# Reading an antibody interface with a TonB C-terminal domain-containing protein

The target, from a TonB C-terminal domain-containing protein of Sorangium cellulosum: MYRDDTTALLSTREEQIRACYDAELARNPGAEGKVTLTFLVLEDTGRLTDIVVDEDGTTASKEVTSCVVQSIDGLVLTPADQNKGKGKFVWEFTPRTPKA

The starting binder, an antibody Fv: VH: QVQLQESGPGLVKPSETLSLTCTVSGGSIDDISALWTWIRQSPGKGLEWIGHITALFLPRYNPSLKSRLTISIDTSKTQFSLKLSSVTAADTAIYYCVRIRRSKHEYIWGQGTMVTVSS VL: DIQMTQSPSSLSASVGDRVTITCQASQDISDELNWYQQKPGKAPKLLIYDATNLQTGVPSRFSGSGSGTDFTFTISSLQPEDIATYFCQHALLGDLAFGGGTKVEIK

Here is the predicted structure of the unmutated complex.
């Protein structure tokens, strides 16, 4: 079972993660896809560790995926939960219609 | 077809460092969803997970071995490695390298290599 | 730590017998349990994944059942080539833990 209380923590890296996709769009303007990651949250420290790319849920490029992993590596959930838990999160990157 | 092969010395003296290399053929090692894993098997402890590393250089170690353990990956040589320091007779085992893809339920095992720790 | 308790440690049965091996996890692991066959001098071979799913190429006489903490592996009709040691294994929470194994022999 995956915990669902890490969304706020992951959102602290939203600018870095957006920059991952922006860089990919500069290289490949039609880039799109999903990045699905699983990870552990340690009970003592709250540290995110054991970040693993879920191949079935990941369709974005290796470059975007690697960038997202690096953006969340080392995050710490504060306060730490009493129990070690696993998390799963999906980022979806889609081209938008042209915007003002 | 992906194949894994362990290599390294079969005999290591107590207190020295055990060093093994796994060579990957028939596929790439830079698959970032794969867990490049070491598992050992001994009469005393049976099958024991040692640890793994990803192509993004993110290792995870068995807590019982963590203080003595380094796992590394070299994508240019299509290899990953194990170093276990300060070995004792308890580290005598058959060492396997294993590629694990969790979402695929895929486990590809090497043939194993016997390592004996003895004076 | 999740500990796996496997029983029996060994058994002897006749060709054609139904063989049952059990594995108990120290806490709920859902269906995240695998069963392996290991013959002497060989690496373990995956037979069943996620408690009940038969790996490609594995004979249908092998089956698995259970969820949570209690799991069962069955050989419906033991064959001579099934002489091996069988292991359960879980991968919950990123750690791998194996049962102690069950050595299966022919009477």
């Amino acid at each position: 079972m995956y915990r669902d209380d890490t969304t706020a923590l992951l959102s602290t890296r939203e600018e870095q993660i957006r920059a991952c996709y922006d860089a990919e769009l500069a290289r490949n303007p039609g880039a799109e896809g999903k990045v699905t990651l699983t990870f552990l949250v340690l009970e003592d420290t709250g540290r995110l560790t054991d970040i693993v790319v879920d191949e079935d849920g990941t369709t974005a490029s290796k470059e975007v995926t690697s960038c997202v992993v690096q953006s969340i590596d080392g995050l710490v959930l504060t306060p730490a939960d009493q129990n070690k838990g696993k998390g799963k999160f999906v980022w979806e990157f889609t081209p938008r219609t042209p915007k003002a | 077809q992906v194949q894994l092969q362990e290599s390294g010395p079969g005999l290591v003296k107590p207190s020295e460092t055990l060093s093994l290399t796994c060579t990957v053929s028939g596929g790439s090692i830079d698959d970032i969803s794969a867990l490049w894993t070491w598992i050992r098997q001994s009469p005393g402890k049976g099958l024991e997970w040692i640890g793994h590393i990803t192509a993004l250089f993110l290792p995870r170690y068995n807590p019982s071995l963590k203080s003595r353990l380094t796992i590394s990956i070299d994508t240019s040589k299509t290899q990953f490695s194990l170093k276990l320091s300060s070995v004792t007779a308890a580290d005598t085992a058959i060492y396997y390298c294993v590629r694990i893809r969790r979402s695929k339920h895929e486990y590809i095992w090497g043939q194993g290599t016997m390592v004996t720790v003895s004076s | 730590d999740i500990q796996m308790t496997q029983s029996p440690s060994s058994l002897s049965a006749s060709v054609g017998d139904r063989v049952t091996i059990t594995c108990q996890a120290s806490q709920d692991i859902s269906d995240e349990l695998n069963w392996y066959q290991q013959k002497p001098g060989k690496a373990p071979k995956l037979l069943i994944y996620d408690a009940t799913n038969l790996q490609t190429g594995v004979p249908s006489r092998f089956s698995g059942s259970g969820s949570g903490t209690d799991f069962t592996f069955t050989i419906s009709s033991l064959q001579p080539e099934d002489i091996a040691t069988y292991f359960c294994q879980h991968a919950l929470l990123g750690d791998l833990a194996f049962g102690g194994g069950t050595k299966v022999e022919i009477k």

Residues are numbered sequentially along each chain, not by an antibody scheme. Structures and binding outcomes alike are predictions from a modelled interface, not measurements.

The site centres on target residues Asp50 to Asp56, an acidic loop that also presents Val52 and Val53. In the starting design, heavy Arg101, Arg102 and Lys104 form salt bridges with target Glu55, Asp50 and Asp56, respectively, while heavy Ile32 and Leu35 cover the valines. The heavy chain also meets a target helix bearing Lys62, and the light chain meets strands bearing Leu40, Lys84 and Lys86.

Each variant is built on and compared with the best design so far, called the reference.

## 1. Heavy p.Arg101Trp

With heavy p.Arg101Trp in place, the binder is predicted to bind the target far less readily. Heavy Arg101, in CDR-H3, pairs with target Glu55, whereas tryptophan is neutral and bulky. The variant has no reliable modelled placement, so lost charge and poor fit are only plausible causes. The starting design remains the reference.

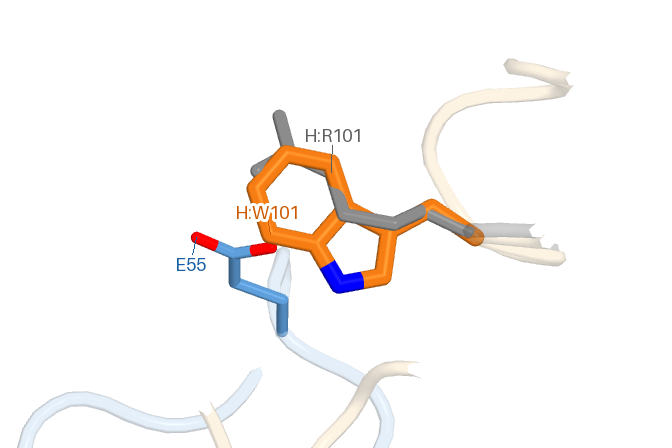
Heavy p.Arg101Trp beside target Glu55, with the old side chain gray, the new one orange and the target residue blue. Only one of the repeated predictions is pictured each time, with dashes for its possible hydrogen bonds; the text goes by what most predictions agree on, which may be fewer bonds.

## 2. Heavy p.Ser103Leu

The heavy p.Ser103Leu variant is a keeper, predicted to bind better, and becomes the reference. Serine at this CDR-H3 position rests against target Asp56; leucine instead reaches target Thr38 and Asp54, probably offering more surface for packing.

Elsewhere, heavy Ile32 gains a backbone-to-backbone hydrogen bond with target Val53, and heavy Leu58 and Arg60 meet target Asp73 and Thr49. Among the losses is the hydrogen bond from heavy Ser33 to target Glu55. The benefit may therefore reflect a wider resettling.

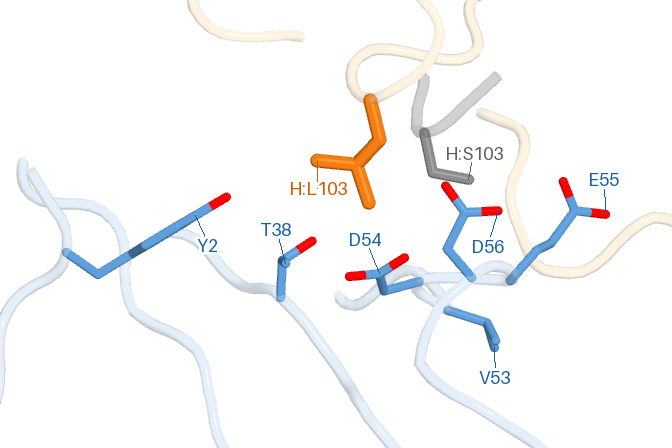
Heavy p.Ser103Leu among target residues including Thr38, Asp54 and Asp56.

## 3. Heavy p.Ser33Gly

My read on heavy p.Ser33Gly is a large loss in predicted affinity. Heavy Ser33, in CDR-H1, lies against target Glu55, while glycine only grazes target Val52 and Val53. Neighbouring heavy Ile32 also loses its backbone hydrogen bond, suggesting that glycine's flexibility unsettles the loop. Serine stays.

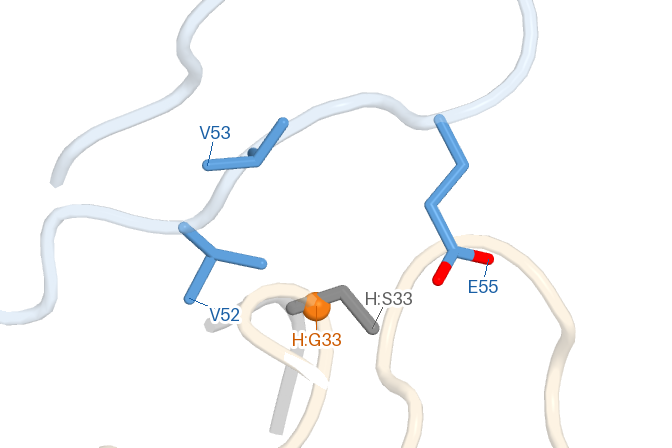
Heavy p.Ser33Gly with target Val52, Val53 and Glu55.

## 4. Heavy p.Ser33Lys

With heavy p.Ser33Lys, the binder is expected to bind far less avidly. Lysine could in principle pair with target Glu55, which the serine touches, but no dependable bound arrangement emerges. The long side chain may not fit, and the swap is dropped.

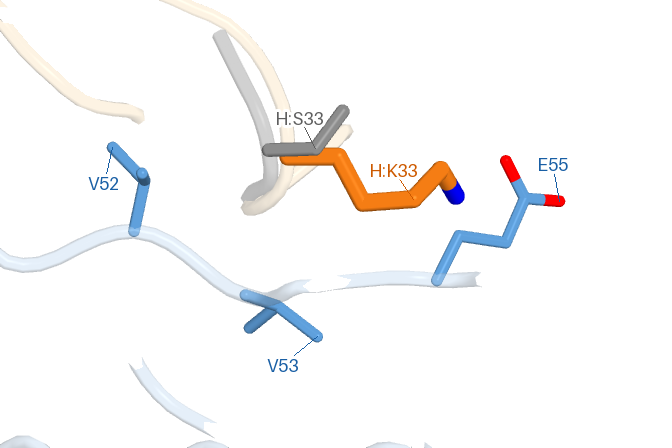
Heavy p.Ser33Lys near target Val52, Val53 and Glu55.

## 5. Heavy p.His52Arg

Predicted affinity for heavy p.His52Arg shows a steep decline from the reference. Heavy His52, in CDR-H2, hydrogen-bonds to and sits against target Asp50. The arginine variant cannot be placed with confidence; perhaps this contact needs a compact ring more than a full positive charge. Histidine stays.

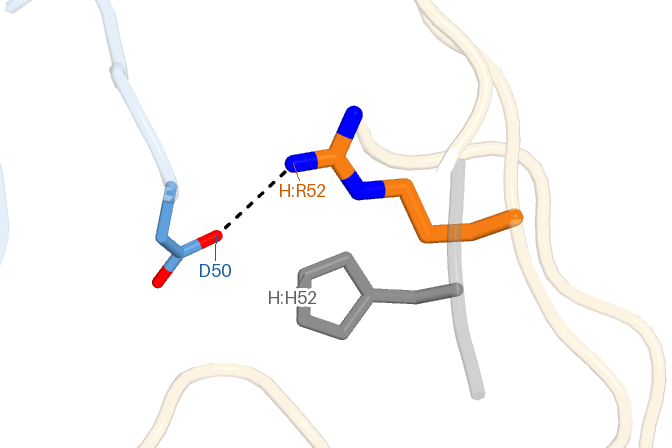
Heavy p.His52Arg beside target Asp50.

## 6. Heavy p.Asp31Gln

Carrying heavy p.Asp31Gln, the binder is predicted to bind far less readily. Heavy Asp31, in CDR-H1, lies near the similarly negative target Glu55, so neutralising it might seem helpful. Glutamine, however, holds no lasting contact. Heavy Ser33 regains its hydrogen bond to target Glu55, while heavy Ile32 leaves target Lys62. These mixed changes do not explain so large a loss. Aspartate stays.

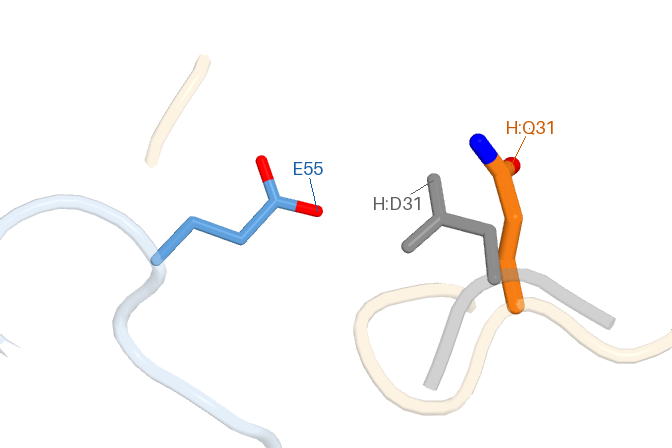
Heavy p.Asp31Gln with target Glu55.

## 7. Heavy p.Ser33Leu

The heavy p.Ser33Leu variant is one to drop, with far worse predicted binding. A branched hydrocarbon replaces the hydroxyl beside target Glu55, and no trustworthy complex results. Together with glycine and lysine, this suggests that the position needs a side chain, but a small one.

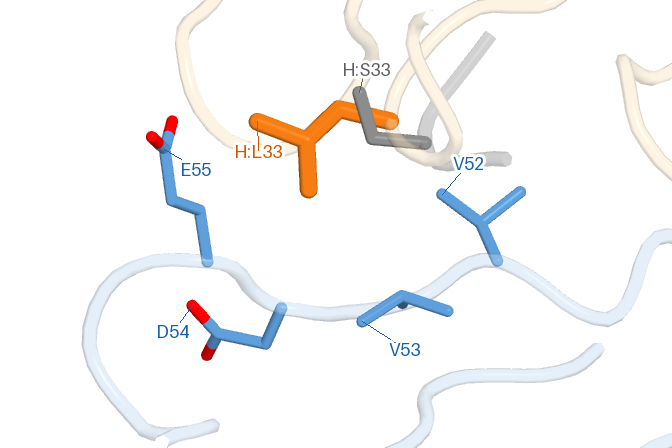
Heavy p.Ser33Leu alongside target Val52, Val53, Asp54 and Glu55.

## 8. Light p.Leu93Arg

I read light p.Leu93Arg as making no real difference to predicted affinity. In the reference, this CDR-L3 leucine only brushes target Leu40 and Asp50, whereas arginine lies against target Lys84. There is apparently little packing to lose here, and the reference stands.

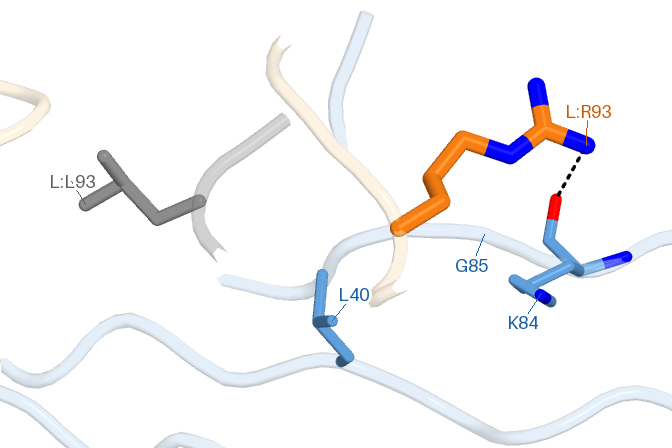
Light p.Leu93Arg with target Leu40, Lys84 and Gly85, the old binder laid onto the new pose.

## 9. Light p.Leu92Ile

With light p.Leu92Ile, the binder is expected to bind far less avidly. Light Leu92, also in CDR-L3, nestles against target Lys84 and Lys86, whose long carbon chains can offer nonpolar surface. Isoleucine loses these contacts and merely skims target Leu40. Since the two amino acids are isomers, branching nearer the backbone is the likely problem. Leucine stays.

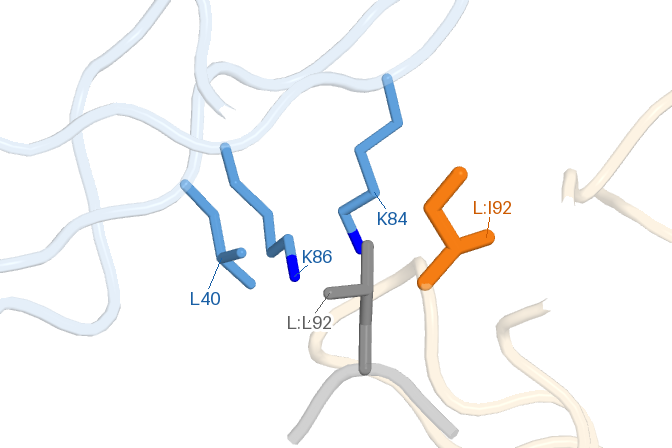
Light p.Leu92Ile near target Leu40, Lys84 and Lys86.

## 10. Heavy p.Arg101Ser

Computed affinity for heavy p.Arg101Ser declines from the reference. Serine keeps no stable target contact, so the salt bridge to target Glu55 disappears, as does that between heavy Lys104 and target Asp56. Small and large neutral replacements both fare badly, pointing to arginine's charge and reach. Arginine stays.

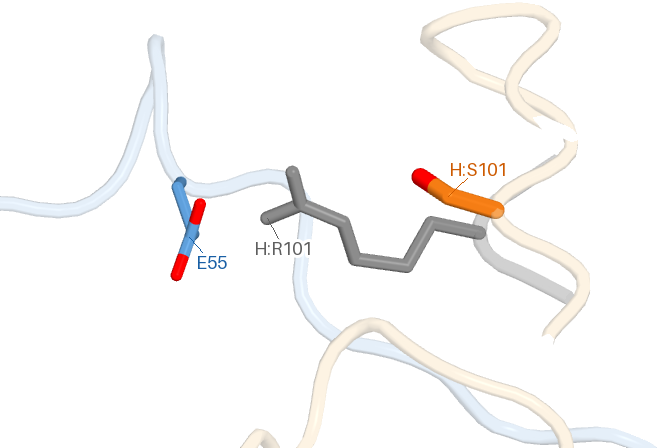
Heavy p.Arg101Ser beside target Glu55.

## 11. Light p.Leu93Ile

Given light p.Leu93Ile, the binder is predicted to bind about as before. Like arginine, isoleucine exchanges glancing contact with target Leu40 and Asp50 for packing against target Lys84. Such different chemistries faring alike suggests a tolerant position. The reference is unchanged.

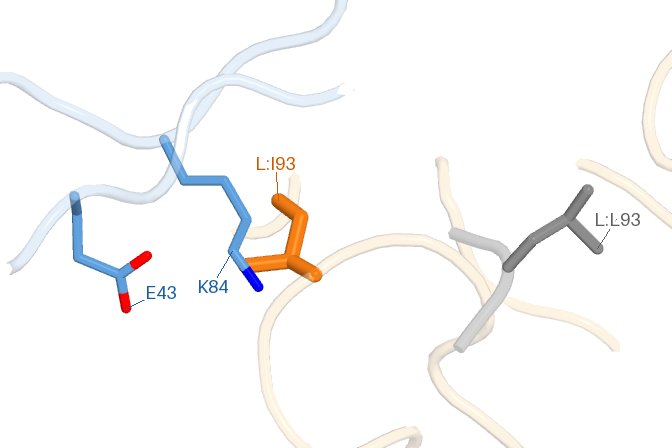
Light p.Leu93Ile with target Glu43 and Lys84, the old binder superimposed on the new pose.

## 12. Heavy p.Phe57Gly

The heavy p.Phe57Gly variant is a keeper, with better predicted binding, and becomes the reference. Neither residue at this CDR-H2 position holds a persistent target contact. Packing against target Lys62 passes from heavy Ile32 to heavy Asp30, and light Asp1 no longer sits near the like-charged target Glu43, though that also happens in variants that do not improve. Glycine may let the loop relax, but the contacts give no clear explanation.

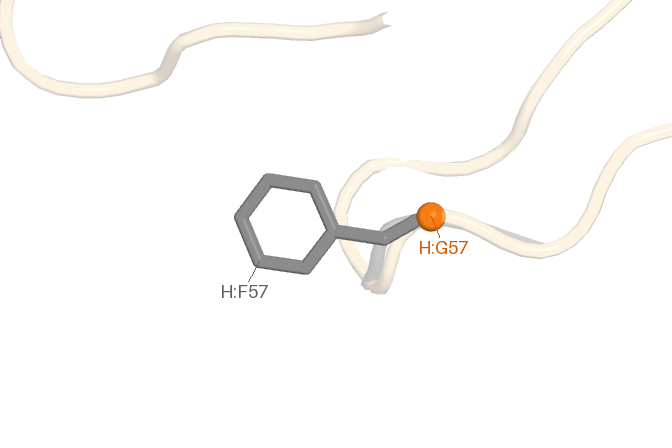
Heavy p.Phe57Gly, with no target residue close enough to be drawn.

## 13. Heavy p.Ser33Lys

My read on heavy p.Ser33Lys, now on the reference carrying heavy Gly57, is a large predicted loss in affinity. Lysine touches target Glu55 as serine does, but forms no salt bridge. Meanwhile heavy Arg101 loses its bridge to that glutamate, and heavy Asp30 its packing against target Lys62. The added bulk or charge seems to disturb an existing pair. Serine stays.

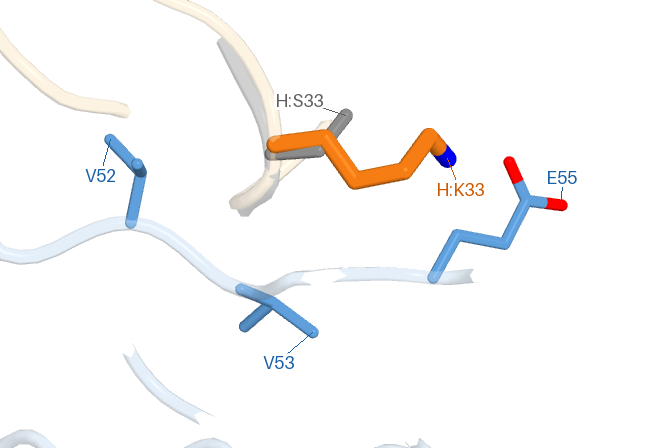
Heavy p.Ser33Lys with target Val52, Val53 and Glu55.

## 14. Light p.Gly94Tyr

With light p.Gly94Tyr, the binder is expected to bind much as before. Neither residue engages the target consistently in this comparison, so CDR-L3 seems to accommodate the ring without profiting from it. The swap is not carried forward.

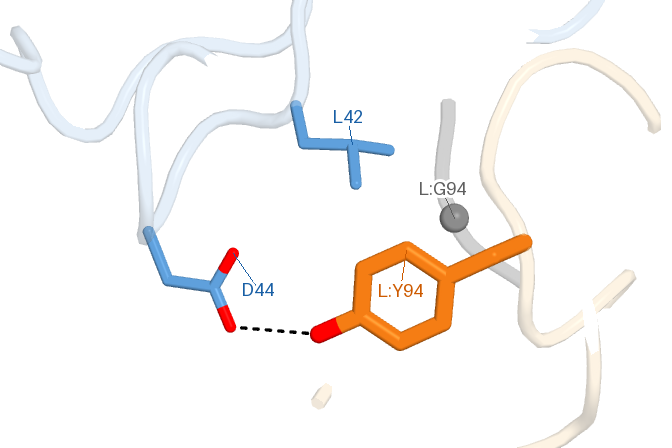
Light p.Gly94Tyr with target Leu42 and Asp44.

## 15. Heavy p.Arg102Pro

Predicted affinity for heavy p.Arg102Pro improves on the reference, and the swap is kept. Although heavy Arg102 pairs with target Asp50 in the starting design, in the reference it only grazes target Leu40. Proline settles against target Val52, and neighbouring heavy Leu103 joins it there. Heavy Ile32 returns to target Lys62, while heavy His52 loses packing against target Asp50 but keeps its hydrogen bond. Proline's nonpolar ring suits valine and may also steady CDR-H3.

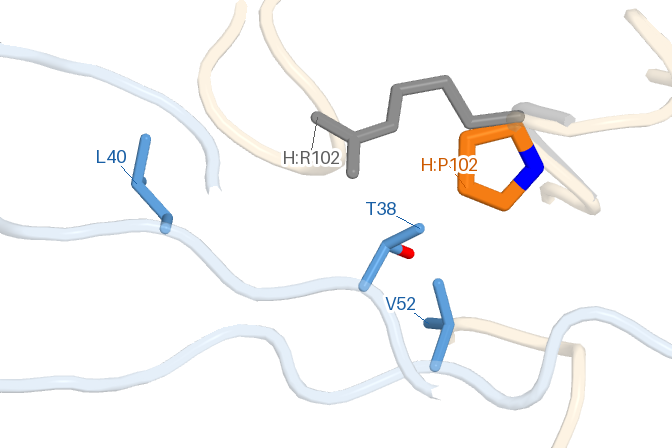
Heavy p.Arg102Pro among target Thr38, Leu40 and Val52.

## The final design and what the target wants

The best design combines heavy p.Ser103Leu, p.Phe57Gly and p.Arg102Pro, and is predicted to bind far better than the start.

Its sequence: VH: QVQLQESGPGLVKPSETLSLTCTVSGGSIDDISALWTWIRQSPGKGLEWIGHITALGLPRYNPSLKSRLTISIDTSKTQFSLKLSSVTAADTAIYYCVRIRPLKHEYIWGQGTMVTVSS VL: DIQMTQSPSSLSASVGDRVTITCQASQDISDELNWYQQKPGKAPKLLIYDATNLQTGVPSRFSGSGSGTDFTFTISSLQPEDIATYFCQHALLGDLAFGGGTKVEIK

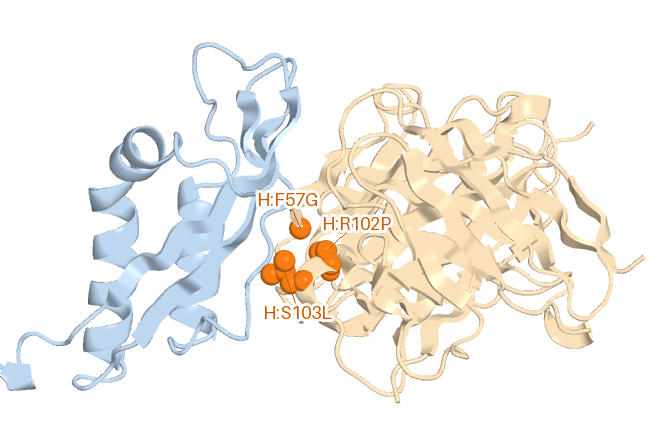
The whole final complex, target pale blue and binder pale orange, with side chains that differ from the start as orange spheres.

The predictions favor well-placed charge combined with nonpolar packing along the target's acidic loop. Heavy Arg60, Arg101 and Lys104 pair with target Asp50, Glu55 and Asp56, and heavy His52 adds a hydrogen bond to target Asp50. Heavy Ile32, Leu35, Pro102 and Leu103 cover the loop's valines.

On the flanks, the favored design meets target lysines with acids: heavy Asp30 for Lys62, light Asp95 for Lys84 and light Glu32 for Lys86. These pairs are not tested individually. Leucine is preferred over isoleucine at light 92, and glycine over phenylalanine at heavy 57. Light 93 and 94 tolerate the swaps tried, although both engage the target more closely in the final model.

The predictions favor keeping heavy Asp31 and the small heavy Ser33. They argue against neutralising heavy Arg101, and against adding long basic side chains at heavy 33 or 52 merely because a target acid lies nearby.